# Substitutions in a nanobody against an Okeania tetratricopeptide repeat protein

We start with a 123-residue nanobody resting against a largely helical face of a tetratricopeptide repeat protein from Okeania. Every structure and every change in binding here is computed, and none is measured at the bench.

The target, possibly one domain of the protein: MALEKYQQALELWRQQEISFGQMVSLSGMVRTYESLKKYSQALDRGKEALSLSSELKNDLLKANTFILIGRVYQAENNYQEALSHLKQ

The starting nanobody, numbered sequentially rather than by an antibody scheme: QVQLVETGGGLVQAGGSLRLSCAASGSTSSIYAVGWFRQAPGKEREFVATILWSGDSAYYADSVKGRFTISRDNGKNMVYLQMHSLKPEDTAIYYCAALRDFFSDFYDGSAYWGQGTQVTVSS

This is the structural model for those sequences.
Amino acid sequence: MALEKYQQALELWRQQEISFGQMVSLSGMVRTYESLKKYSQALDRGKEALSLSSELKNDLLKANTFILIGRVYQAENNYQEALSHLKQ
Amino acid sequence: QVQLVETGGGLVQAGGSLRLSCAASGSTSSIYAVGWFRQAPGKEREFVATILWSGDSAYYADSVKGRFTISRDNGKNMVYLQMHSLKPEDTAIYYCAALRDFFSDFYDGSAYWGQGTQVTVSS
């Protein structure tokens, strides 16, 4: 899943002014940045997705966006833990 | 695998109504959203409406708000698009699409698409 694909999808949703689509594309970017270990960029996209999920008035979307962001923090912590052990 | 079949298209006079149906079959237990898109000749496919499988939330393009209603039948894996006050500008092939993975995007190549049904609105 390339960032370019999600960026193109996000642009299409923005042109159509559909907040649901924007949130979904941003969520795809969060997962992609996480897999690339670019945790700061993942969190930035996650904050944007969370803002949109709040506008959508759907508790499940908001909860899943919180979970998505939480997984990024956990992955970042696990990565830093692994790095510290390898330096020993 | 999910298969989607649209029905209910046809020719209708401006101001008329149609109801489109989208029947889902296959591995349907994890569908989280179904949407309707349309494509007029010479134009790109555009979003019409979506409904989430949980929470009963529906979202619409501005061009159809107040005229179209998306709904579903839990027990039959059916999604409907009720169209009222139809305009010639609504003439298009209408496609339904399903998303199985949470946060899958209709534009990211992971969606399952039907074959489409033609709606023609005469002036």
């Amino acid at each position: 899943m390339a960032l370019e694909k999600y960026q193109q999808a996000l642009e299409l949703w923005r042109q159509q002014e559909i907040s649901f689509g924007q949130m979904v594309s941003l969520s795809g970017m969060v997962r992609t940045y996480e897999s690339l270990k670019k945790y700061s960029q993942a969190l930035d996209r996650g904050k944007e997705a969370l803002s949109l999920s709040s506008e959508l008035k759907n508790d499940l979307l908001k909860a899943n966006t919180f979970i998505l962001i939480g997984r990024v923090y956990q992955a970042e912590n696990n990565y830093q833990e692994a790095l510290s052990h390898l330096k020993q | 695998q999910v298969q989607l079949v649209e029905t209910g298209g046809g020719l209708v006079q401006a101001g008329g109504s149609l109801r489109l149906s989208c029947a889902a079959s296959g591995s349907t237990s994890s569908i989280y959203a179904v949407g309707w898109f349309r494509q007029a000749p010479g134009k790109e496919r555009e979003f019409v409406a979506t409904i989430l499988w949980s929470g009963d939330s529906a979202y619409y393009a501005d061009s159809v708000k107040g005229r179209f209603t998306i709904s579903r039948d839990n027990g039959k894996n059916m999604v409907y698009l009720q169209m009222h006050s139809l305009k010639p500008e609504d003439t298009a092939i209408y496609y339904c699409a399903a998303l199985r993975d949470f946060f899958s995007d209709f534009y990211d190549g992971s969606a399952y698409w039907g074959q489409g049904t033609q709606v023609t609105v005469s002036s």

The binder's Phe37 and Phe47 in the framework, with Asp105, Phe106 and Tyr107 in CDR3, gather around target Trp13. From CDR2, Thr50, Leu52 and Tyr59 cover target Phe20. Two more CDR3 residues, Phe102 and Phe103, lie against the target helix bearing Asn64. This design is the current lead as we begin.

1. Could you tell me whether Asp105Ser with Asp108Ser is likely to hurt the interaction? Yes, it is predicted to hurt badly. In the current lead, Asp105 hydrogen-bonds to target Trp13 and Ser25, while Asp108 rests against target Tyr6. The variant has no reliable placement. Serine may be too short to make both bonds from position 105, though the two substitutions are not tested separately.

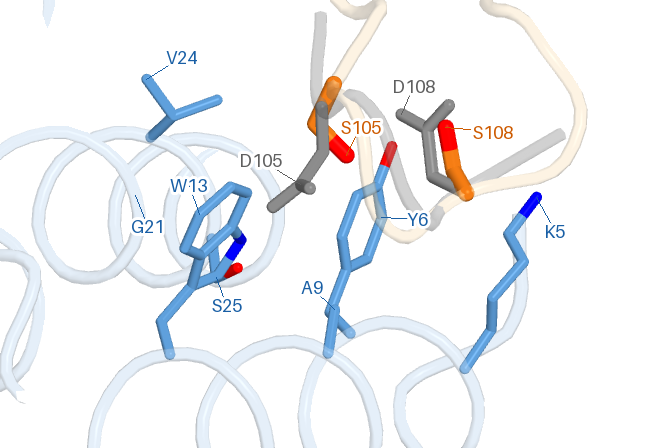
Asp105Ser and Asp108Ser are overlaid on the earlier pose, old side chains gray and new ones orange, with target Tyr6, Trp13 and Ser25 in blue. Throughout, dashed lines are the polar contacts of just the one model drawn; the text goes by what most predictions agree on, which may be fewer bonds.

2. Are Leu52Ile, Phe106Met and Asp108Tyr together expected to enhance affinity or reduce it? They are expected to reduce it sharply. The original residues meet target Phe20 and Leu61, Trp13, and Tyr6, respectively, and no convincing complex forms with their replacements. Reshaping three contacts at once may spoil the fit.

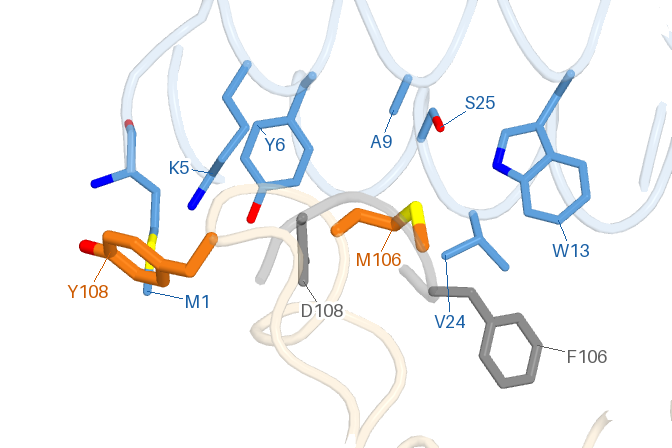
Phe106Met and Asp108Tyr are overlaid on the earlier pose near target Tyr6 and Trp13.

3. Does Tyr32Ile with Tyr107Phe damage binding? It does, and predicted binding suffers greatly. Tyr32 in CDR1 only grazes target Phe20 and Val24, whereas Tyr107 lies along target Ala9, Leu12 and Trp13 and hydrogen-bonds to Gln16. Phenylalanine lacks the hydroxyl for that bond, but with no trustworthy pose, we cannot divide the blame.

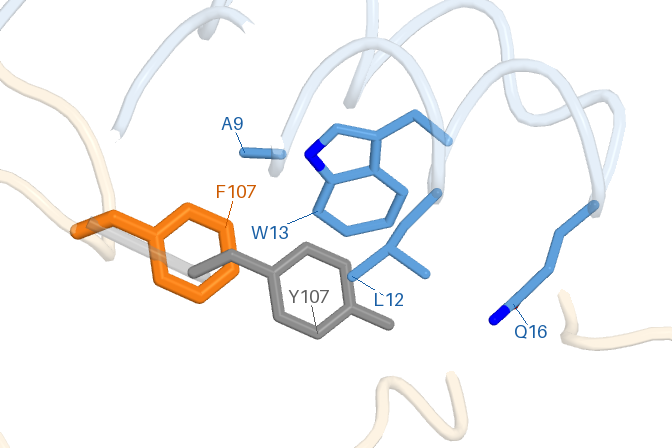
Tyr107Phe is shown with target Ala9, Leu12, Trp13 and Gln16.

4. Which should bind more tightly, the design with Ser54Phe and Tyr107Leu or the current lead? The prediction favors the current lead. Ser54 brushes target Asn58 and Leu60, while Phe54 finds no lasting contact. Leu107 preserves the packing against target Ala9, Leu12 and Trp13 but loses the bond to Gln16. That loss may contribute to the decline, although the pose survives without the bond.

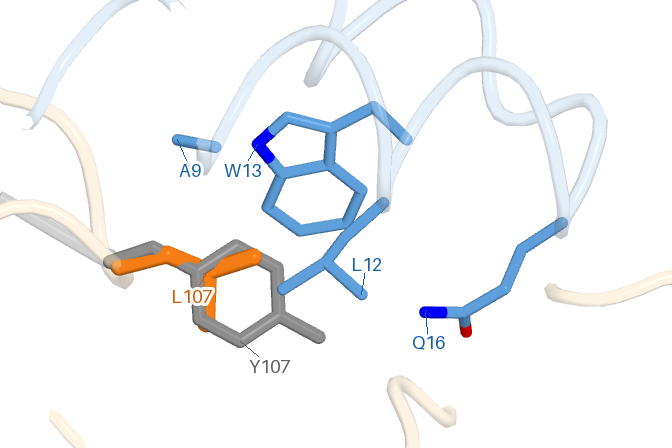
Tyr107Leu is shown beside target Ala9, Leu12, Trp13 and Gln16.

5. Would you say Tyr32Ser, Phe102Trp and Ser104Lys are likely to hurt the interaction? Yes, the modelled harm is severe. Phe102 ordinarily contacts target Leu61 and Asn64, and Tyr32 and Ser104 both skim target Val24. The new design cannot be placed with confidence. A larger ring or a charge beside a nonpolar patch could each be responsible.

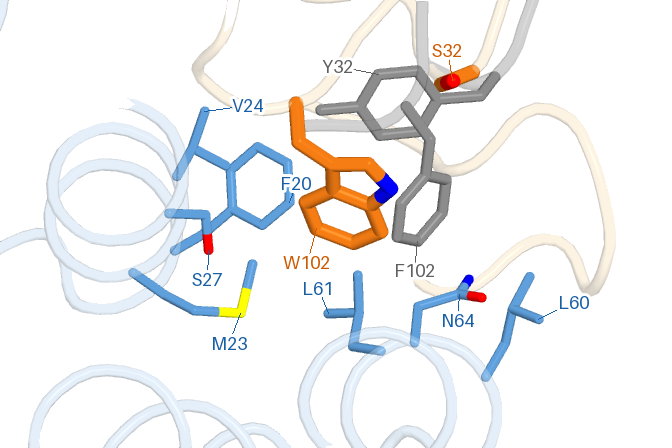
Phe102Trp and Tyr32Ser are overlaid on the earlier pose near target Phe20, Val24, Leu61 and Asn64.

6. Should we expect Ser104Asp with Tyr107Phe to raise affinity or lower it? We should expect a steep fall, and no dependable pose emerges. Position 107 again loses its hydroxyl for target Gln16, while position 104 brings a charge near target Val24. Since the Leu107 design holds its pose without that hydroxyl, the cost of burying aspartate is a reasonable suspect.

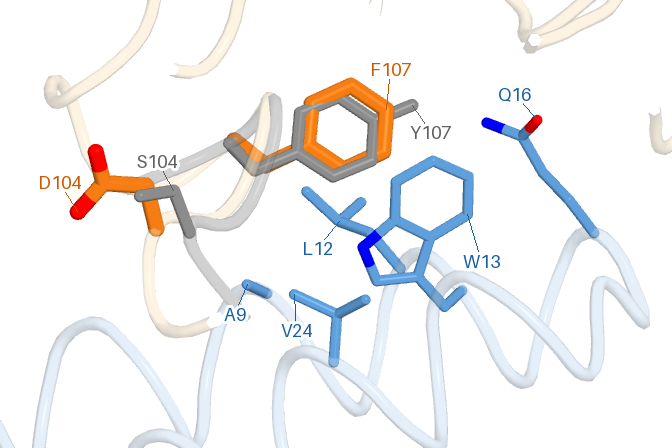
Tyr107Phe and Ser104Asp are shown with target Trp13, Gln16 and Val24.

7. Is binding damaged by Phe102Leu with Tyr107Glu? It is, heavily, according to the prediction. The rings that meet target Leu61 and Asn64 on one side and Ala9, Leu12 and Trp13 on the other are both gone, and the binder's placement becomes uncertain. Charged glutamate seems a poor match for that second, hydrophobic patch.

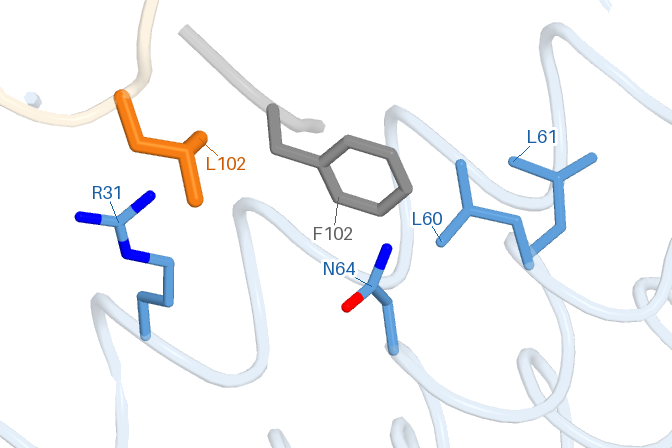
Phe102Leu is overlaid on the earlier pose near target Leu60, Leu61 and Asn64.

8. Set Ser57Gly, Phe103Ser and Asp108Ile against the current lead: which design binds more tightly? The current lead does, by a wide computed margin. Its Ser57 bonds to target Asn58, its Asp108 touches target Tyr6, and its Phe103 nestles among target Met23, Ser27, Asn64, Thr65 and Leu68. The variant settles nowhere convincingly, perhaps because serine offers so little nonpolar surface at 103.

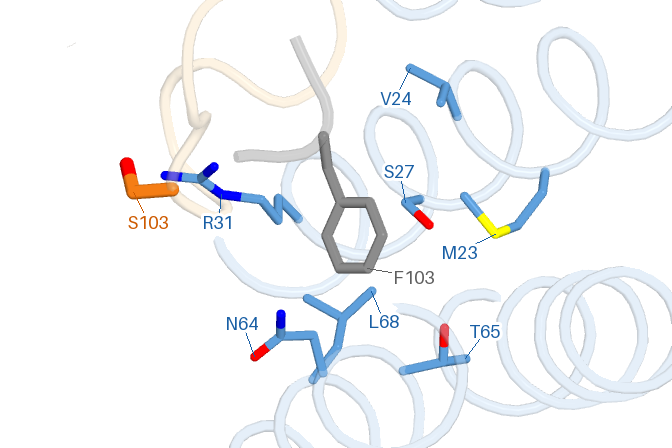
Phe103Ser is overlaid on the earlier pose among target Met23, Ser27, Asn64 and Leu68.

9. Can you tell me whether Ser57Val with Asp105Lys is likely to hurt? Yes, the predicted interaction is far weaker, with no clear pose. Valine lacks serine's hydroxyl for bonding to target Asn58. Lysine puts a long, positive hydrogen-bond donor where a short acceptor meets target Trp13 and Ser25, which is plausibly the greater mismatch.

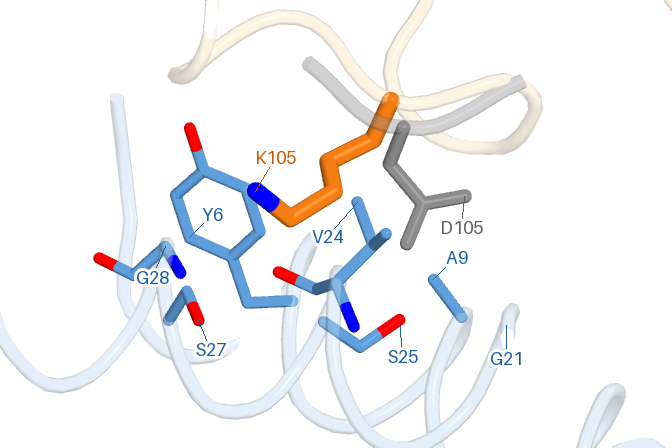
Asp105Lys is overlaid on the earlier pose near target Tyr6, Val24 and Ser25.

10. Is Phe103Trp with Asp108Ser expected to enhance or reduce affinity? It is expected to reduce it. Trp103 gives up phenylalanine's contacts, including target Met23, Ser27 and Leu68, and instead leans on target Arg31 and makes a backbone hydrogen bond to Tyr6. Ser108 still touches target Tyr6, while Ser57 loses its packing against target Asn58. Tryptophan may be too bulky for the original niche.

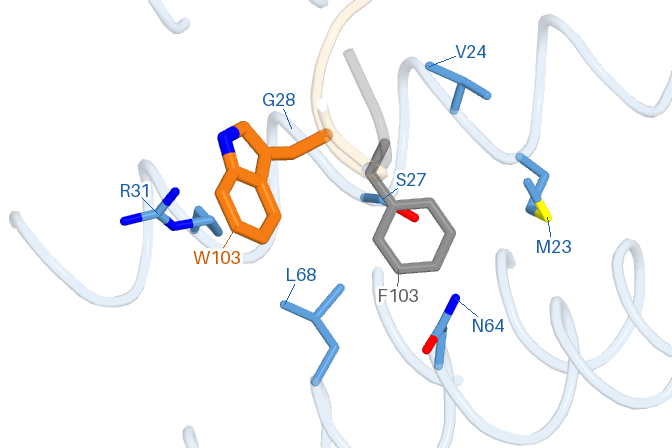
Phe103Trp is shown with target Met23, Ser27, Arg31 and Leu68.

11. Do Leu52Tyr and Ser104Phe damage binding? They do, and the modelled loss is large. Leu52 fits against target Phe20 and Leu61, and Ser104 only just reaches target Val24. Both replacements add bulk, so crowding is plausible, but there is no reliable structure in which to check it.

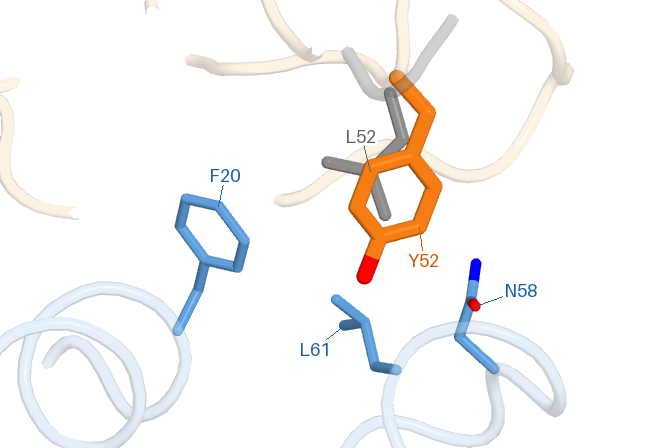
Leu52Tyr is overlaid on the earlier pose beside target Phe20, Asn58 and Leu61.

12. Which binds more tightly, the current lead or the design with Tyr32Trp, Phe103Tyr and Asp108Ser? The new design is predicted to, and it becomes the current lead with all three substitutions. Trp32 turns a glancing touch into packing against target Phe20, Val24 and Leu61. Tyr103 keeps target Ser27 and Leu68, trades the other contacts for Arg31, and bonds through its backbone to Tyr6, which Ser108 still touches. Nearby, Phe102 and Asp105 gain packing, while Ser57 loses some. Asp108Ser also appears in two weaker designs, so the new rings are the likelier source of the gain.

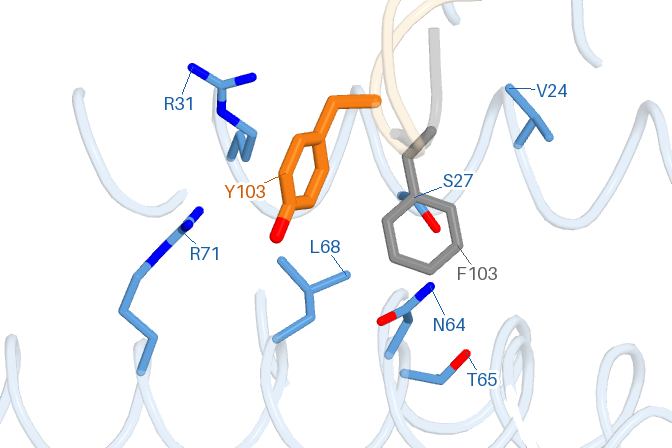
Phe103Tyr is shown with target Ser27, Arg31, Leu68 and Arg71.

13. Would you expect Ser57Gly with Asp105Asn to hurt the interaction? No, the pair is predicted to help, and both join the current lead. Gly57 gives up serine's bond to target Asn58, but the backbone of binder Asp56 now makes one, perhaps aided by glycine's flexibility. Asn105 sheds aspartate's packing yet still bonds to target Trp13 and Ser25, suggesting that the charge is dispensable. Binder Phe102 gains a backbone bond to target Ser27, while binder Phe47 loses one to target Gln16. Neither substitution can claim the gain alone.

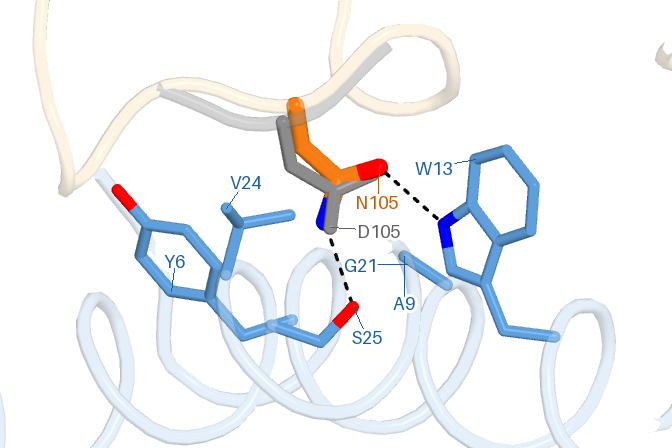
Asp105Asn is shown with target Tyr6, Trp13, Val24 and Ser25.

14. Should Phe106Leu, Ser108Arg and Ser110Thr strengthen affinity or weaken it? They are expected to weaken it greatly, leaving no credible pose. Phe106 presses on target Trp13, Ser108 grazes target Lys5, and Ser110 has no consistent partner. Losing ring-to-ring packing or placing arginine near a positive lysine could explain the drop.

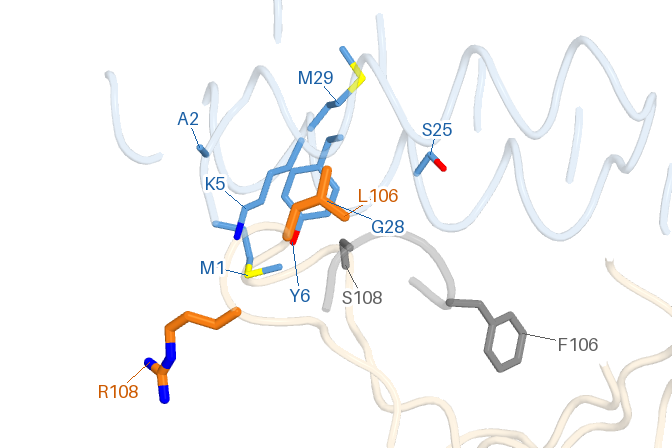
Phe106Leu and Ser108Arg are overlaid on the earlier pose near target Lys5, Tyr6 and Ser25.

15. Does combining Phe102Tyr, Tyr103Phe and Asn105Arg damage binding? It does: computed binding is far poorer, and the binder sits differently. Position 102 leaves target Met23, Ser27, Asn64 and Thr65 for Arg31, Glu34, Leu68 and Arg71, bonding to Glu34. Phe103 retains only target Arg31, and Arg105 touches target Asn64 instead of bonding to Trp13 and Ser25. Arginine may not fit the site that asparagine occupies, though its effect is not isolated.

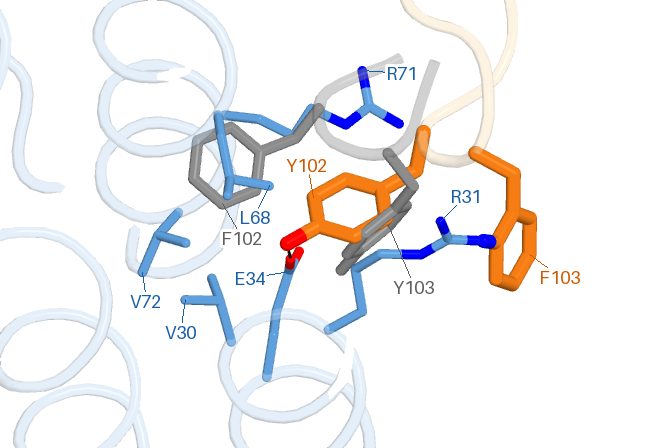
Phe102Tyr and Tyr103Phe are shown near target Arg31, Glu34, Leu68 and Arg71, with the old binder laid onto the new pose.

16. Between the current lead and the design with Tyr103Val and Ser108Phe, which binds more tightly? Neither, as they look about equal in prediction, so the current lead stays. Val103 keeps the backbone bond to target Tyr6 and packs against Ser27, Gly28 and Arg31, but loses Leu68 and tyrosine's hydrogen bond to Arg71. Binder Phe102 picks up target Leu68 and drops its bond to Ser27. Phe108 spreads over target Lys5, Tyr6 and Ala9, which may offset the losses.

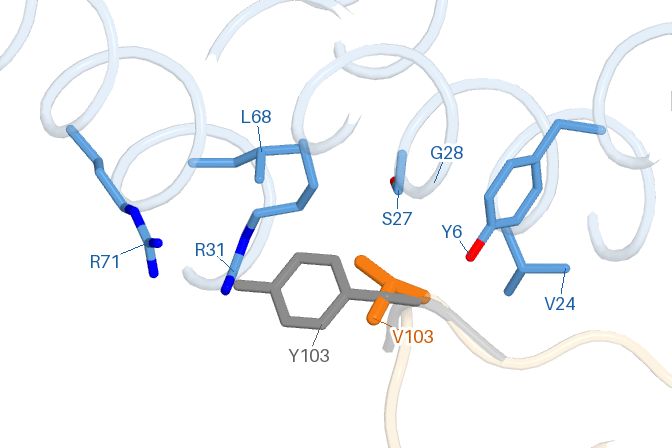
Tyr103Val is shown with target Tyr6, Ser27, Gly28, Arg31 and Arg71.

The best design overall is design 13, carrying Tyr32Trp, Ser57Gly, Phe103Tyr, Asp105Asn and Asp108Ser. Its interface is modelled with confidence, and it is predicted to bind far better than the start.

Its sequence: QVQLVETGGGLVQAGGSLRLSCAASGSTSSIWAVGWFRQAPGKEREFVATILWSGDGAYYADSVKGRFTISRDNGKNMVYLQMHSLKPEDTAIYYCAALRDFYSNFYSGSAYWGQGTQVTVSS

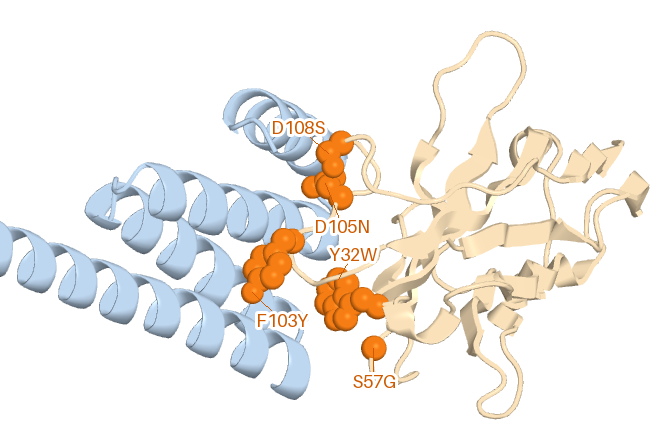
The whole final complex is shown with the target pale blue, the binder pale orange, and side chains that differ from the start as orange spheres.

So what does this target want from a binder? The predictions favor hydrophobic cover for two target patches. Target Trp13 takes aromatic rings from binder Phe37, Phe47, Phe106 and Tyr107, the last also bonding to target Gln16. Target Phe20 and Leu61 take binder Trp32, Leu52 and Tyr59. At binder position 105, a compact hydrogen-bonding side chain, asparagine or aspartate, suits target Trp13 and Ser25. Phenylalanine at 102 and tyrosine at 103 cover the target surface around Ser27, Asn64 and Leu68, although valine serves at 103 when paired with Phe108.

The predictions disfavor designs with long positive residues at 105, charge or bulk at 104, serine or tryptophan at 103, or replacements at 52, 102, 106 and 107. Because every design changes several residues at once, these warnings describe combinations, and the share of each substitution remains an inference.